Minibinder design against a CBS domain-containing protein

Target, a CBS domain-containing protein from Alphaproteobacteria: MRVEDILSVKGSSVVTIADGCPLVEAAQVLDSHAIGALVVVDNANRPVAVLTERDIVREIAVNGEASLNRSVANAATPSFVTAMPDESIESVMLRMTDRRVRHLPVLDPQGSLAGIISIGDVVKSKIADAEAQTAAMRQYIQS

Starting binder, 82 residues: DDDDDDDDEVRAFAAFLEGIRRMIRRISGRPDSRYVLRAQDIVQSFRRQPSPSAQAEVLRQMRSVSQSLLDDDDDDDDFFRR

Folding the sequences together gives this model.
Amino acid sequence: MRVEDILSVKGSSVVTIADGCPLVEAAQVLDSHAIGALVVVDNANRPVAVLTERDIVREIAVNGEASLNRSVANAATPSFVTAMPDESIESVMLRMTDRRVRHLPVLDPQGSLAGIISIGDVVKSKIADAEAQTAAMRQYIQS
Amino acid sequence: DDDDDDDDEVRAFAAFLEGIRRMIRRISGRPDSRYVLRAQDIVQSFRRQPSPSAQAEVLRQMRSVSQSLLDDDDDDDDFFRR
Repeated sequence: MRVEDILSVKGSSVVTIADGCPLVEAAQVLDSHAIGALVVVDNANRPVAVLTERDIVREIAVNGEASLNRSVANAATPSFVTAMPDESIESVMLRMTDRRVRHLPVLDPQGSLAGIISIGDVVKSKIADAEAQTAAMRQYIQS
Repeated sequence: DDDDDDDDEVRAFAAFLEGIRRMIRRISGRPDSRYVLRAQDIVQSFRRQPSPSAQAEVLRQMRSVSQSLLDDDDDDDDFFRR
């Protein structure tokens, strides 16, 4: 199974936010869309980071009241880790573990944002595959 | 009647707090976790006496629950164990 297969099921829409955006506004965007991550873009609209709900909660945990005056750029993880559409979900899981990230933006070969994939999306996909294999085995045995 | 700017600020802050509570809920994964219940109490305490002057104290309380949540979550997350 590949990243693009997951995107075909969950959808490929991604919400972006400017790196200079106030953190309070970014929190409202995450909450209003009921999503766990935003792709941060620079002034040229290029994807440069991910901002997650965990990043915002971490900002509150570290900075308290000062968080009200901080921007997306201050809170977003400094390393930018991505996935490709033709990549296997096993490779993605290893990268998420190794780089300690729960979300990966998906960039096509042209560098354009094709979607975003979460550890939850990968886990749901692997569970669905296991359940389908179990159901097929039961039909085979009961035949 | 001349408190419209304060009302808008307080309303915006209350919406932000509610967003943080929902984020804590999603990170916790359980509606009955002590972190979710505490965050709910913090939001309700602000809503009972909303004022711009209460924001700093409310964020100190939210800071404390946020620290505890992230500390426990990092310890319990088998996916990211070293």

The site was a largely helical surface. Binder helices 1 and 3 covered a nonpolar patch including target V24, A27, V57, I60, A61 and L68, bordered by the acidic D31 and E53. The binder's aspartate-rich end lay near target R54, R100 and R102. All structures were computed, and every verdict on binding reflects a prediction about the interface, not a measurement. Each round mutated the incumbent, the best binder so far.

Round 1 tried I24->V in helix 1, where the isoleucine only grazed target V57. The modelled interaction was essentially unchanged, and the mutation was not kept. Valine made no steady contact, suggesting that the missing methyl group had contributed little.

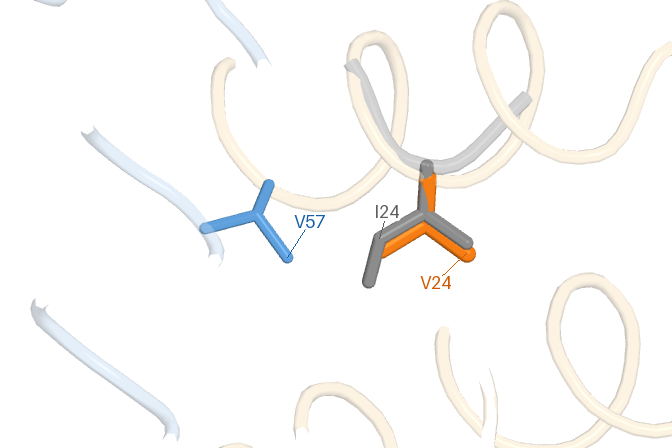
I24->V near target V57, with the old side chain gray, the new one orange and target residues blue. These views use one predicted model apiece and draw its polar contacts as dashes; a bond that most other predictions lack is treated as absent in the text.

Round 2 paired L59->N with L70->Y in helix 3. L59 had rested on target E65 and L68, and L70 on target V57 and R58. The pair was predicted to be very harmful, and the model could no longer place the binder reliably. Asparagine may have been too polar for its spot, or tyrosine too bulky; their effects could not be separated.

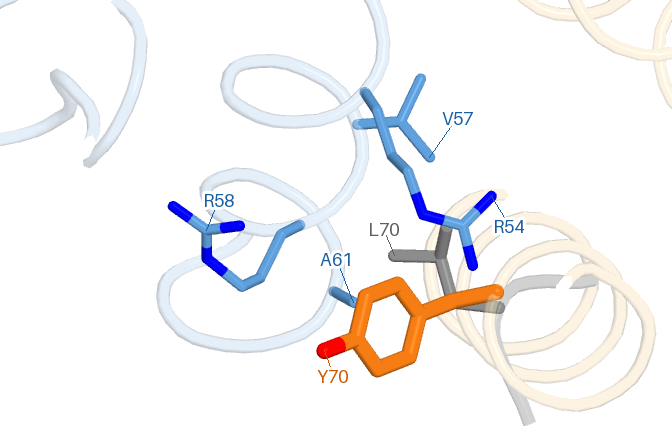
L70->Y with target R54, V57, R58 and A61.

Round 3 combined F13->A and Q67->L. F13 in helix 1 brushed target L68, while Q67 in helix 3 lay against target A61 and hydrogen-bonded to its backbone. The variant underperformed in silico. A13 lost touch with the target, L67 kept the packing without the hydrogen bond, and binder M62 came off target I60. These losses perhaps outweighed the contacts gained elsewhere, though neither mutation could be blamed alone.

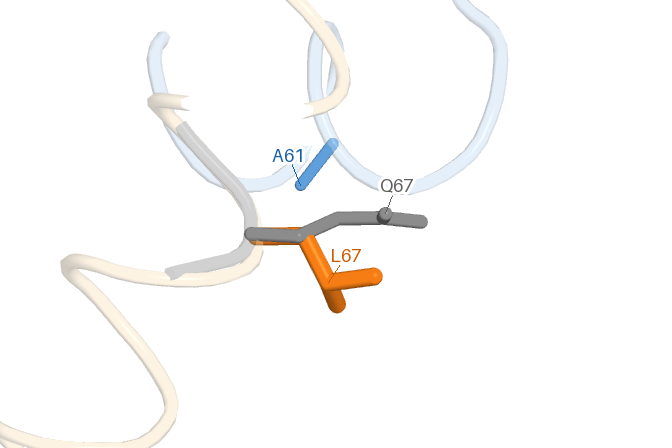
Q67->L beside target A61.

Round 4 made S66->I, replacing a helix 3 serine that sat against target I60 and A61. The modelled interaction got much weaker, with no dependable binding arrangement. Although the neighbours were nonpolar, there was probably too little room for a larger, branched side chain.

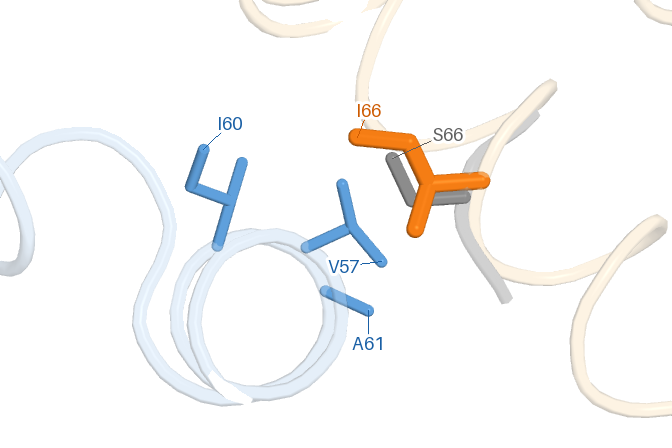
S66->I with target V57, I60 and A61.

In round 5 the mutations were M23->E and F79->N. M23 in helix 1 nestled among target A27, L30, E53 and I56, and F79 in helix 3 leaned on target I119. This binder underperformed badly in silico and had no trustworthy pose. Burying a carboxylate beside target E53 would plausibly be costly, but the simultaneous loss of the phenyl ring could also have mattered.

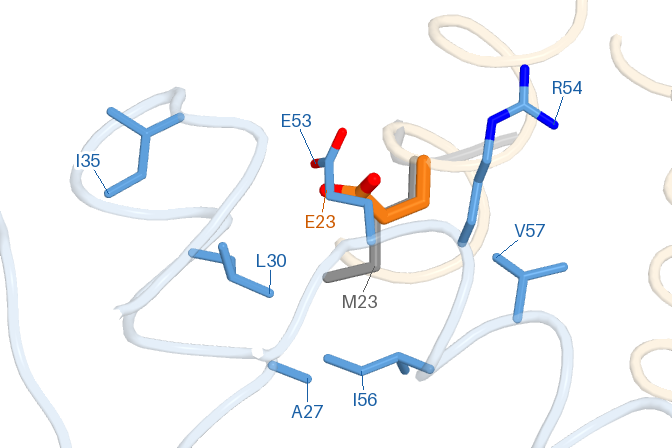
M23->E overlaid on the incumbent's pose, among target A27, L30, E53 and I56.

Round 6 tested F80->Y near the end of helix 3, where the ring lay against target R102. It was predicted to be harmless but no improvement. Tyrosine hydrogen-bonded to target T97 and packed against target I119, while binder D77 lost its salt bridge to target R102. The gains and losses may have cancelled.

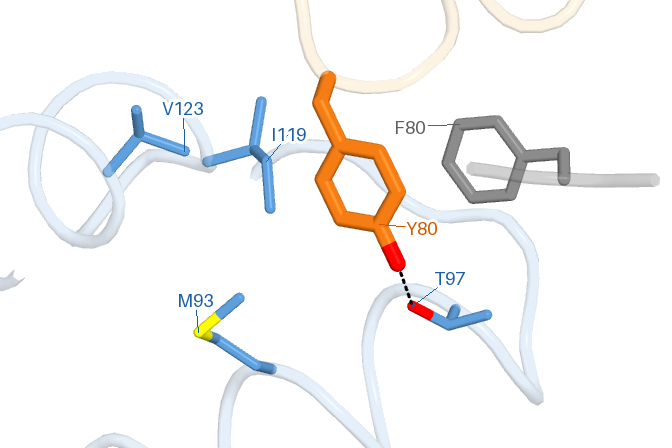
F80->Y with target M93, T97, I119 and V123, the old binder overlaid on the new pose.

Round 7 introduced D71->A at a helix 3 position with no steady target contact. The modelled interaction got stronger, and this variant became the incumbent. Alanine made no contact either, so the benefit was presumably indirect: it favors a helix more than aspartate does, and it removed one charge from a crowded acidic run. Binder R82 also no longer lay near the like-charged target R100, but that had happened in earlier rounds without any gain.

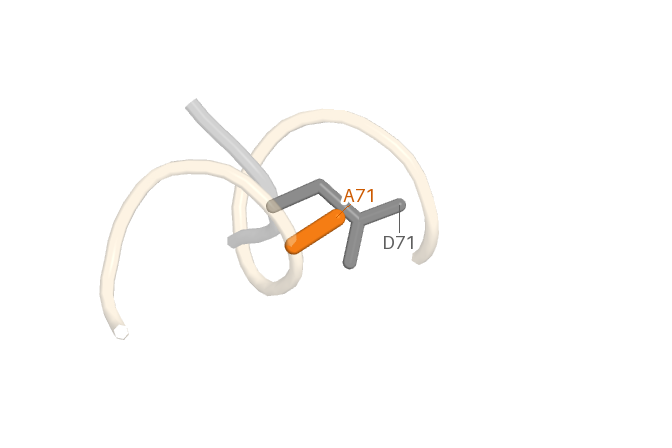
D71->A, with no target residue close enough to draw.

Round 8 brought together L70->F and D73->S in helix 3. The leucine packed against target V57 and R58, and the aspartate formed a salt bridge with target R54. Together they were predicted to be harmful. F70 additionally reached target R54, S73 made no steady contact, and binder R26 lost its salt bridge to target D31. The larger ring may have nudged the helices out of place, though this round alone could not single it out.

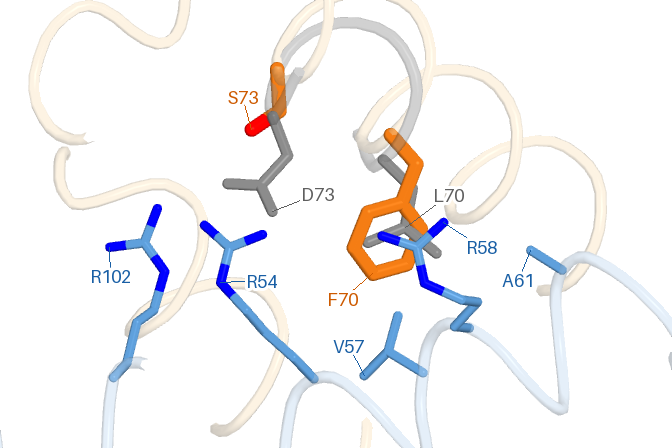
L70->F and D73->S with target R54, V57, R58, A61 and R102.

Round 9 tried G19->A with D74->G. G19 in helix 1 scarcely reached target D31, and D74 in helix 3 had no steady partner. The variant outperformed the incumbent in silico and replaced it. A19 now packed against target D31 and binder F13 settled onto target L68, while G74 touched nothing consistently. Alanine may have filled a small gap and steadied helix 1, and losing another aspartate may have eased repulsion within helix 3. Neither mutation was tested alone.

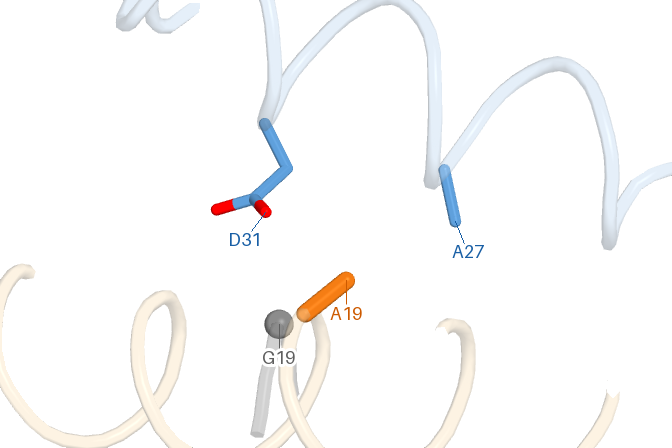
G19->A with target A27 and D31.

Round 10 made L69->K and D76->Y in helix 3. L69 lightly touched target V57, and D76 was salt-bridged to target R102. The modelled interaction became far weaker. K69 had no steady contact and Y76 only skimmed target R102. The pose shifted, separating binder L59 from target L68 and binder R63 from target A61. Losing the charge pair, placing lysine near an arginine-rich surface, or both could have been responsible.

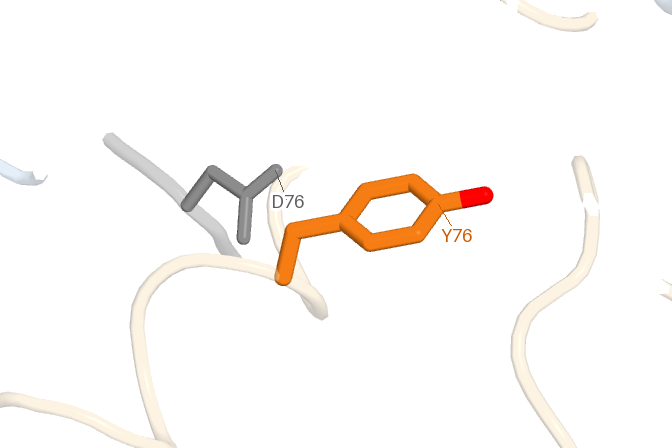
D76->Y with the old binder overlaid on the new pose and no target residue close enough to draw.

Round 11 tested A15->I in helix 1, where alanine just reached target Q28. In silico it performed about as well as the incumbent, which stayed. Isoleucine did pack against target Q28, but extra contact with a polar residue at the rim apparently added little.

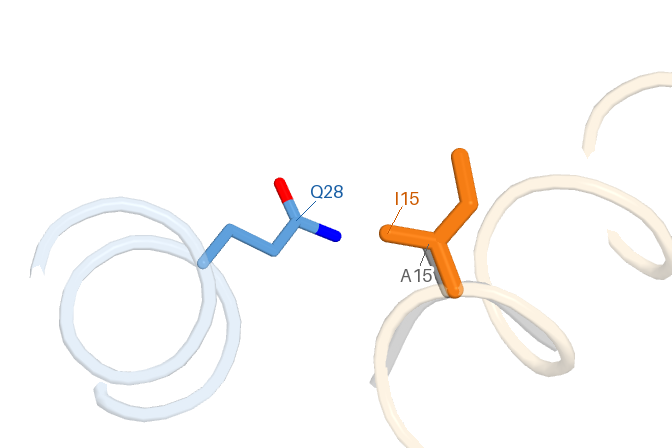
A15->I beside target Q28.

Round 12 made M62->R, changing a helix 3 methionine that lay on target I60. The mutation was predicted to be severely harmful, leaving the binder's placement uncertain. A long, charged side chain was probably a poor fit against this nonpolar surface.

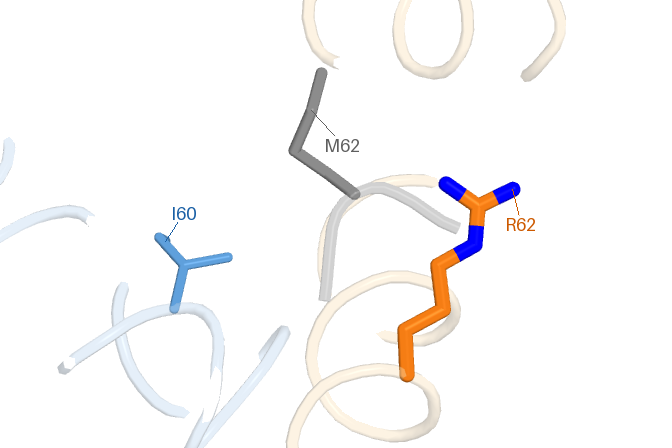
M62->R overlaid on the incumbent's pose, beside target I60.

Round 13 replaced the same methionine, the neighbour of target I60, through M62->W. The modelled interaction again weakened greatly. Tryptophan still touched target I60, but binder F16 and S66 both lost their hold on that residue, even as binder I20 gained one. Being nonpolar was evidently not enough. Taken with arginine, this suggested a space that suited methionine's size and flexibility.

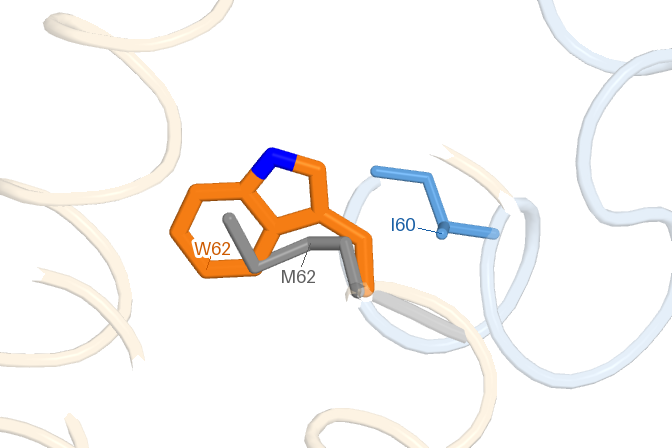
M62->W beside target I60.

Round 14 tried D73->E, lengthening the side chain that formed a salt bridge with target R54. The modelled interaction held about level, and the mutation was not adopted. Glutamate kept the charge yet made only glancing contact with target R54, hinting that the bridge was dispensable.

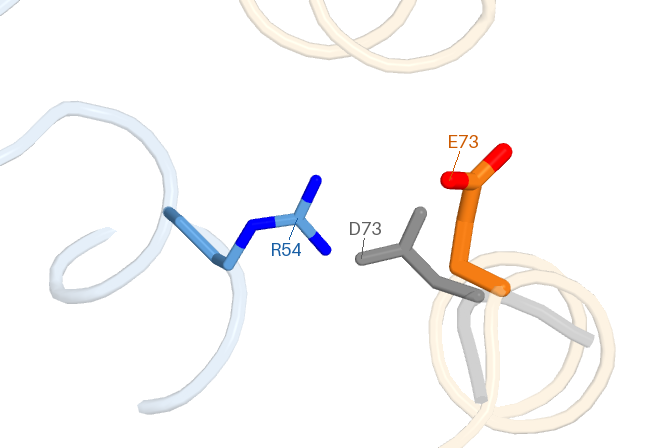
D73->E beside target R54.

Round 15 applied D73->S on its own to that same partner of target R54. It was predicted to be harmless, with no gain to carry forward. Serine hardly reached the arginine, so this bridge again seemed to matter little. That pointed to L70->F as the likelier problem in round 8, although the incumbent had changed in between.

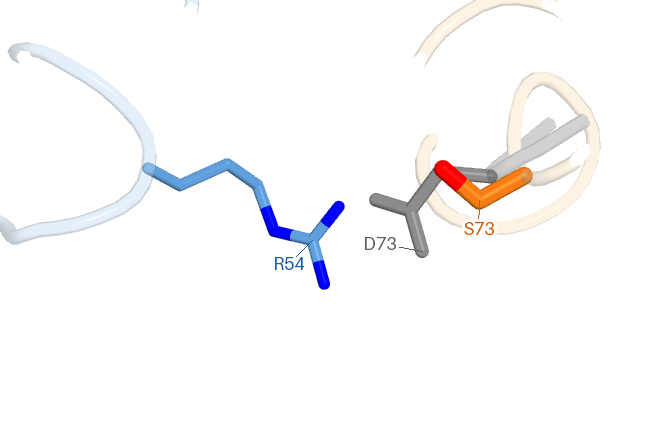
D73->S beside target R54.

Round 16 turned to helix 2 with R47->L, where the arginine had no steady target contact. The variant neither outperformed nor underperformed in silico. Leucine likewise stayed clear of the target, as expected away from the interface. Binder F80 lost a contact with target T97 at no evident cost.

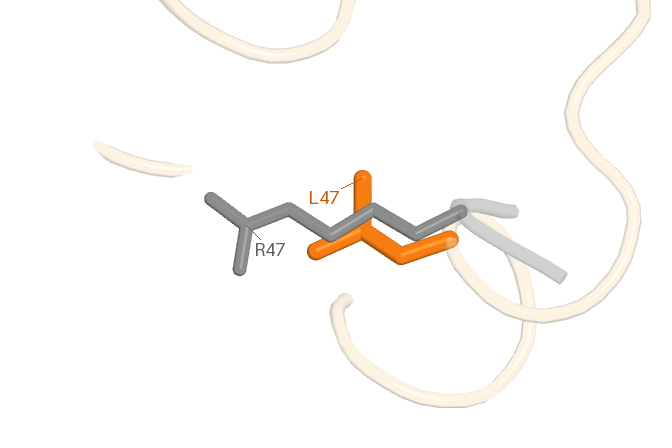
R47->L, with no target residue close enough to draw.

Round 17 tested A15->N, revisiting the alanine that grazed target Q28. The modelled interaction stayed much the same. A backbone hydrogen bond linked N15 and target Q28, but it probably did little more than replace one to water. Small, nonpolar and polar side chains had all been tolerated here.

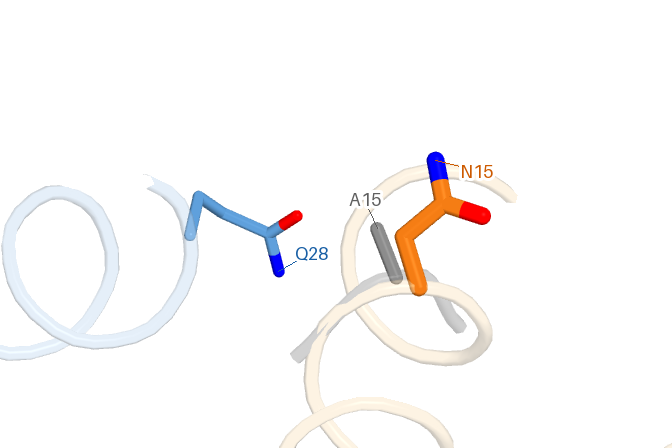
A15->N beside target Q28.

Round 18 made F79->M, replacing the ring that rested on target I119. This was predicted to be harmless, and the incumbent was retained. Methionine preserved the contact with target I119, while binder F80 slipped off target T97. A sizeable nonpolar side chain seemed sufficient, aromatic or not.

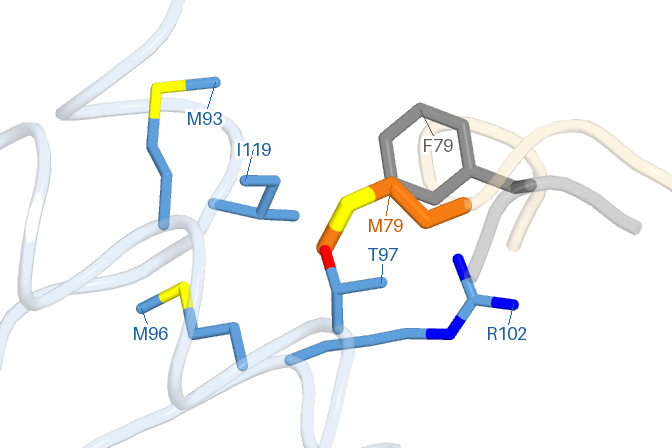
F79->M with target M93, M96, T97, R102 and I119.

Round 19 combined L59->A and R63->N in helix 3. L59 packed against target E65 and L68. R63 lay across target I60, A61 and G64 and hydrogen-bonded to the backbone of target A61 and V62. The variant underperformed by a wide margin in silico. A59 touched only target E65, and N63 hydrogen-bonded to the backbone of target I60 instead. Binder M62 lost target I60, and binder F79 lost target I119. The shorter side chains probably covered this end of the target helix less well, though their shares of the damage were unknown.

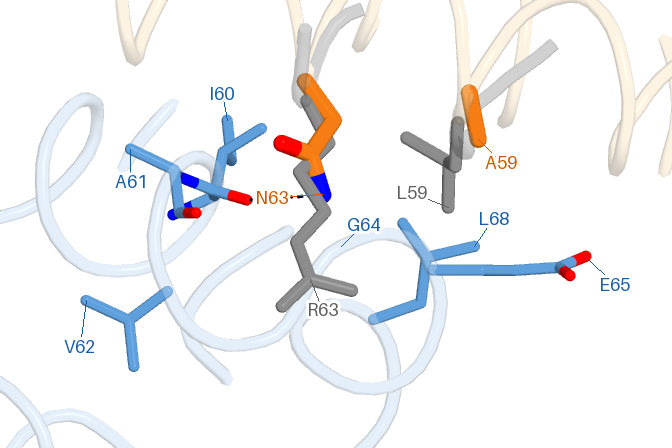
L59->A and R63->N with target I60, A61, V62, G64, E65 and L68.

The best design overall was the round 9 incumbent, carrying G19->A, D71->A and D74->G. It far outperformed the starting binder in silico, and its interface was predicted with confidence.

Final binder: DDDDDDDDEVRAFAAFLEAIRRMIRRISGRPDSRYVLRAQDIVQSFRRQPSPSAQAEVLRQMRSVSQSLLADDGDDDDFFRR

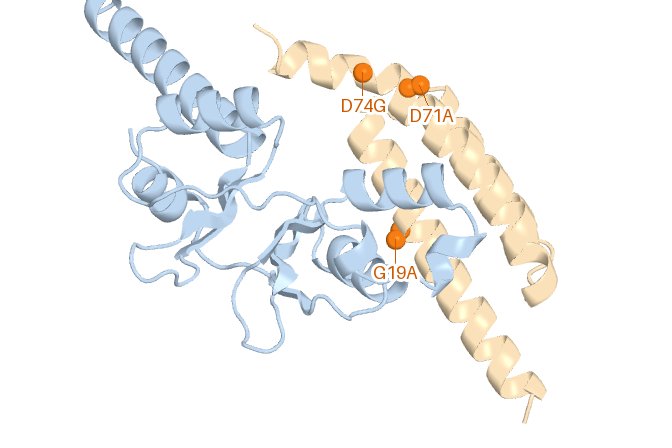
The final complex, with the target pale blue, the binder pale orange and side chains that differ from the start as orange spheres.

The predictions favored a closely fitted nonpolar core. Binder F16 and M23 covered the patch formed by target V24, A27, L30, I56, I60 and L68, with binder I27 and L70 on target V57. The clearest requirements were beside target I60: flexible methionine at binder position 62 and a small residue such as serine at 66. Evidence for keeping binder M23, L59, R63, Q67, L70 and D76 came only from paired mutations, and F16 and I27 were never varied.

Around that core, the favored design set binder R22 and R26 against target D31, with R26 also reaching target E53 and the small A19 close by. Binder R63 and Q67 hydrogen-bonded to the target backbone around A61, and binder D76 and D77 paired with target R102 and R100. Binder position 79 accepted phenylalanine or methionine and position 80 either phenylalanine or tyrosine, while 15, 24, 47 and 73 tolerated the changes tried. Both predicted gains involved removing a helix 3 aspartate that had no target partner. The predictions argued against extra bulk at 62, 66 and probably 70, against charge in the nonpolar core, and against shortening the side chains at 59 and 63 together.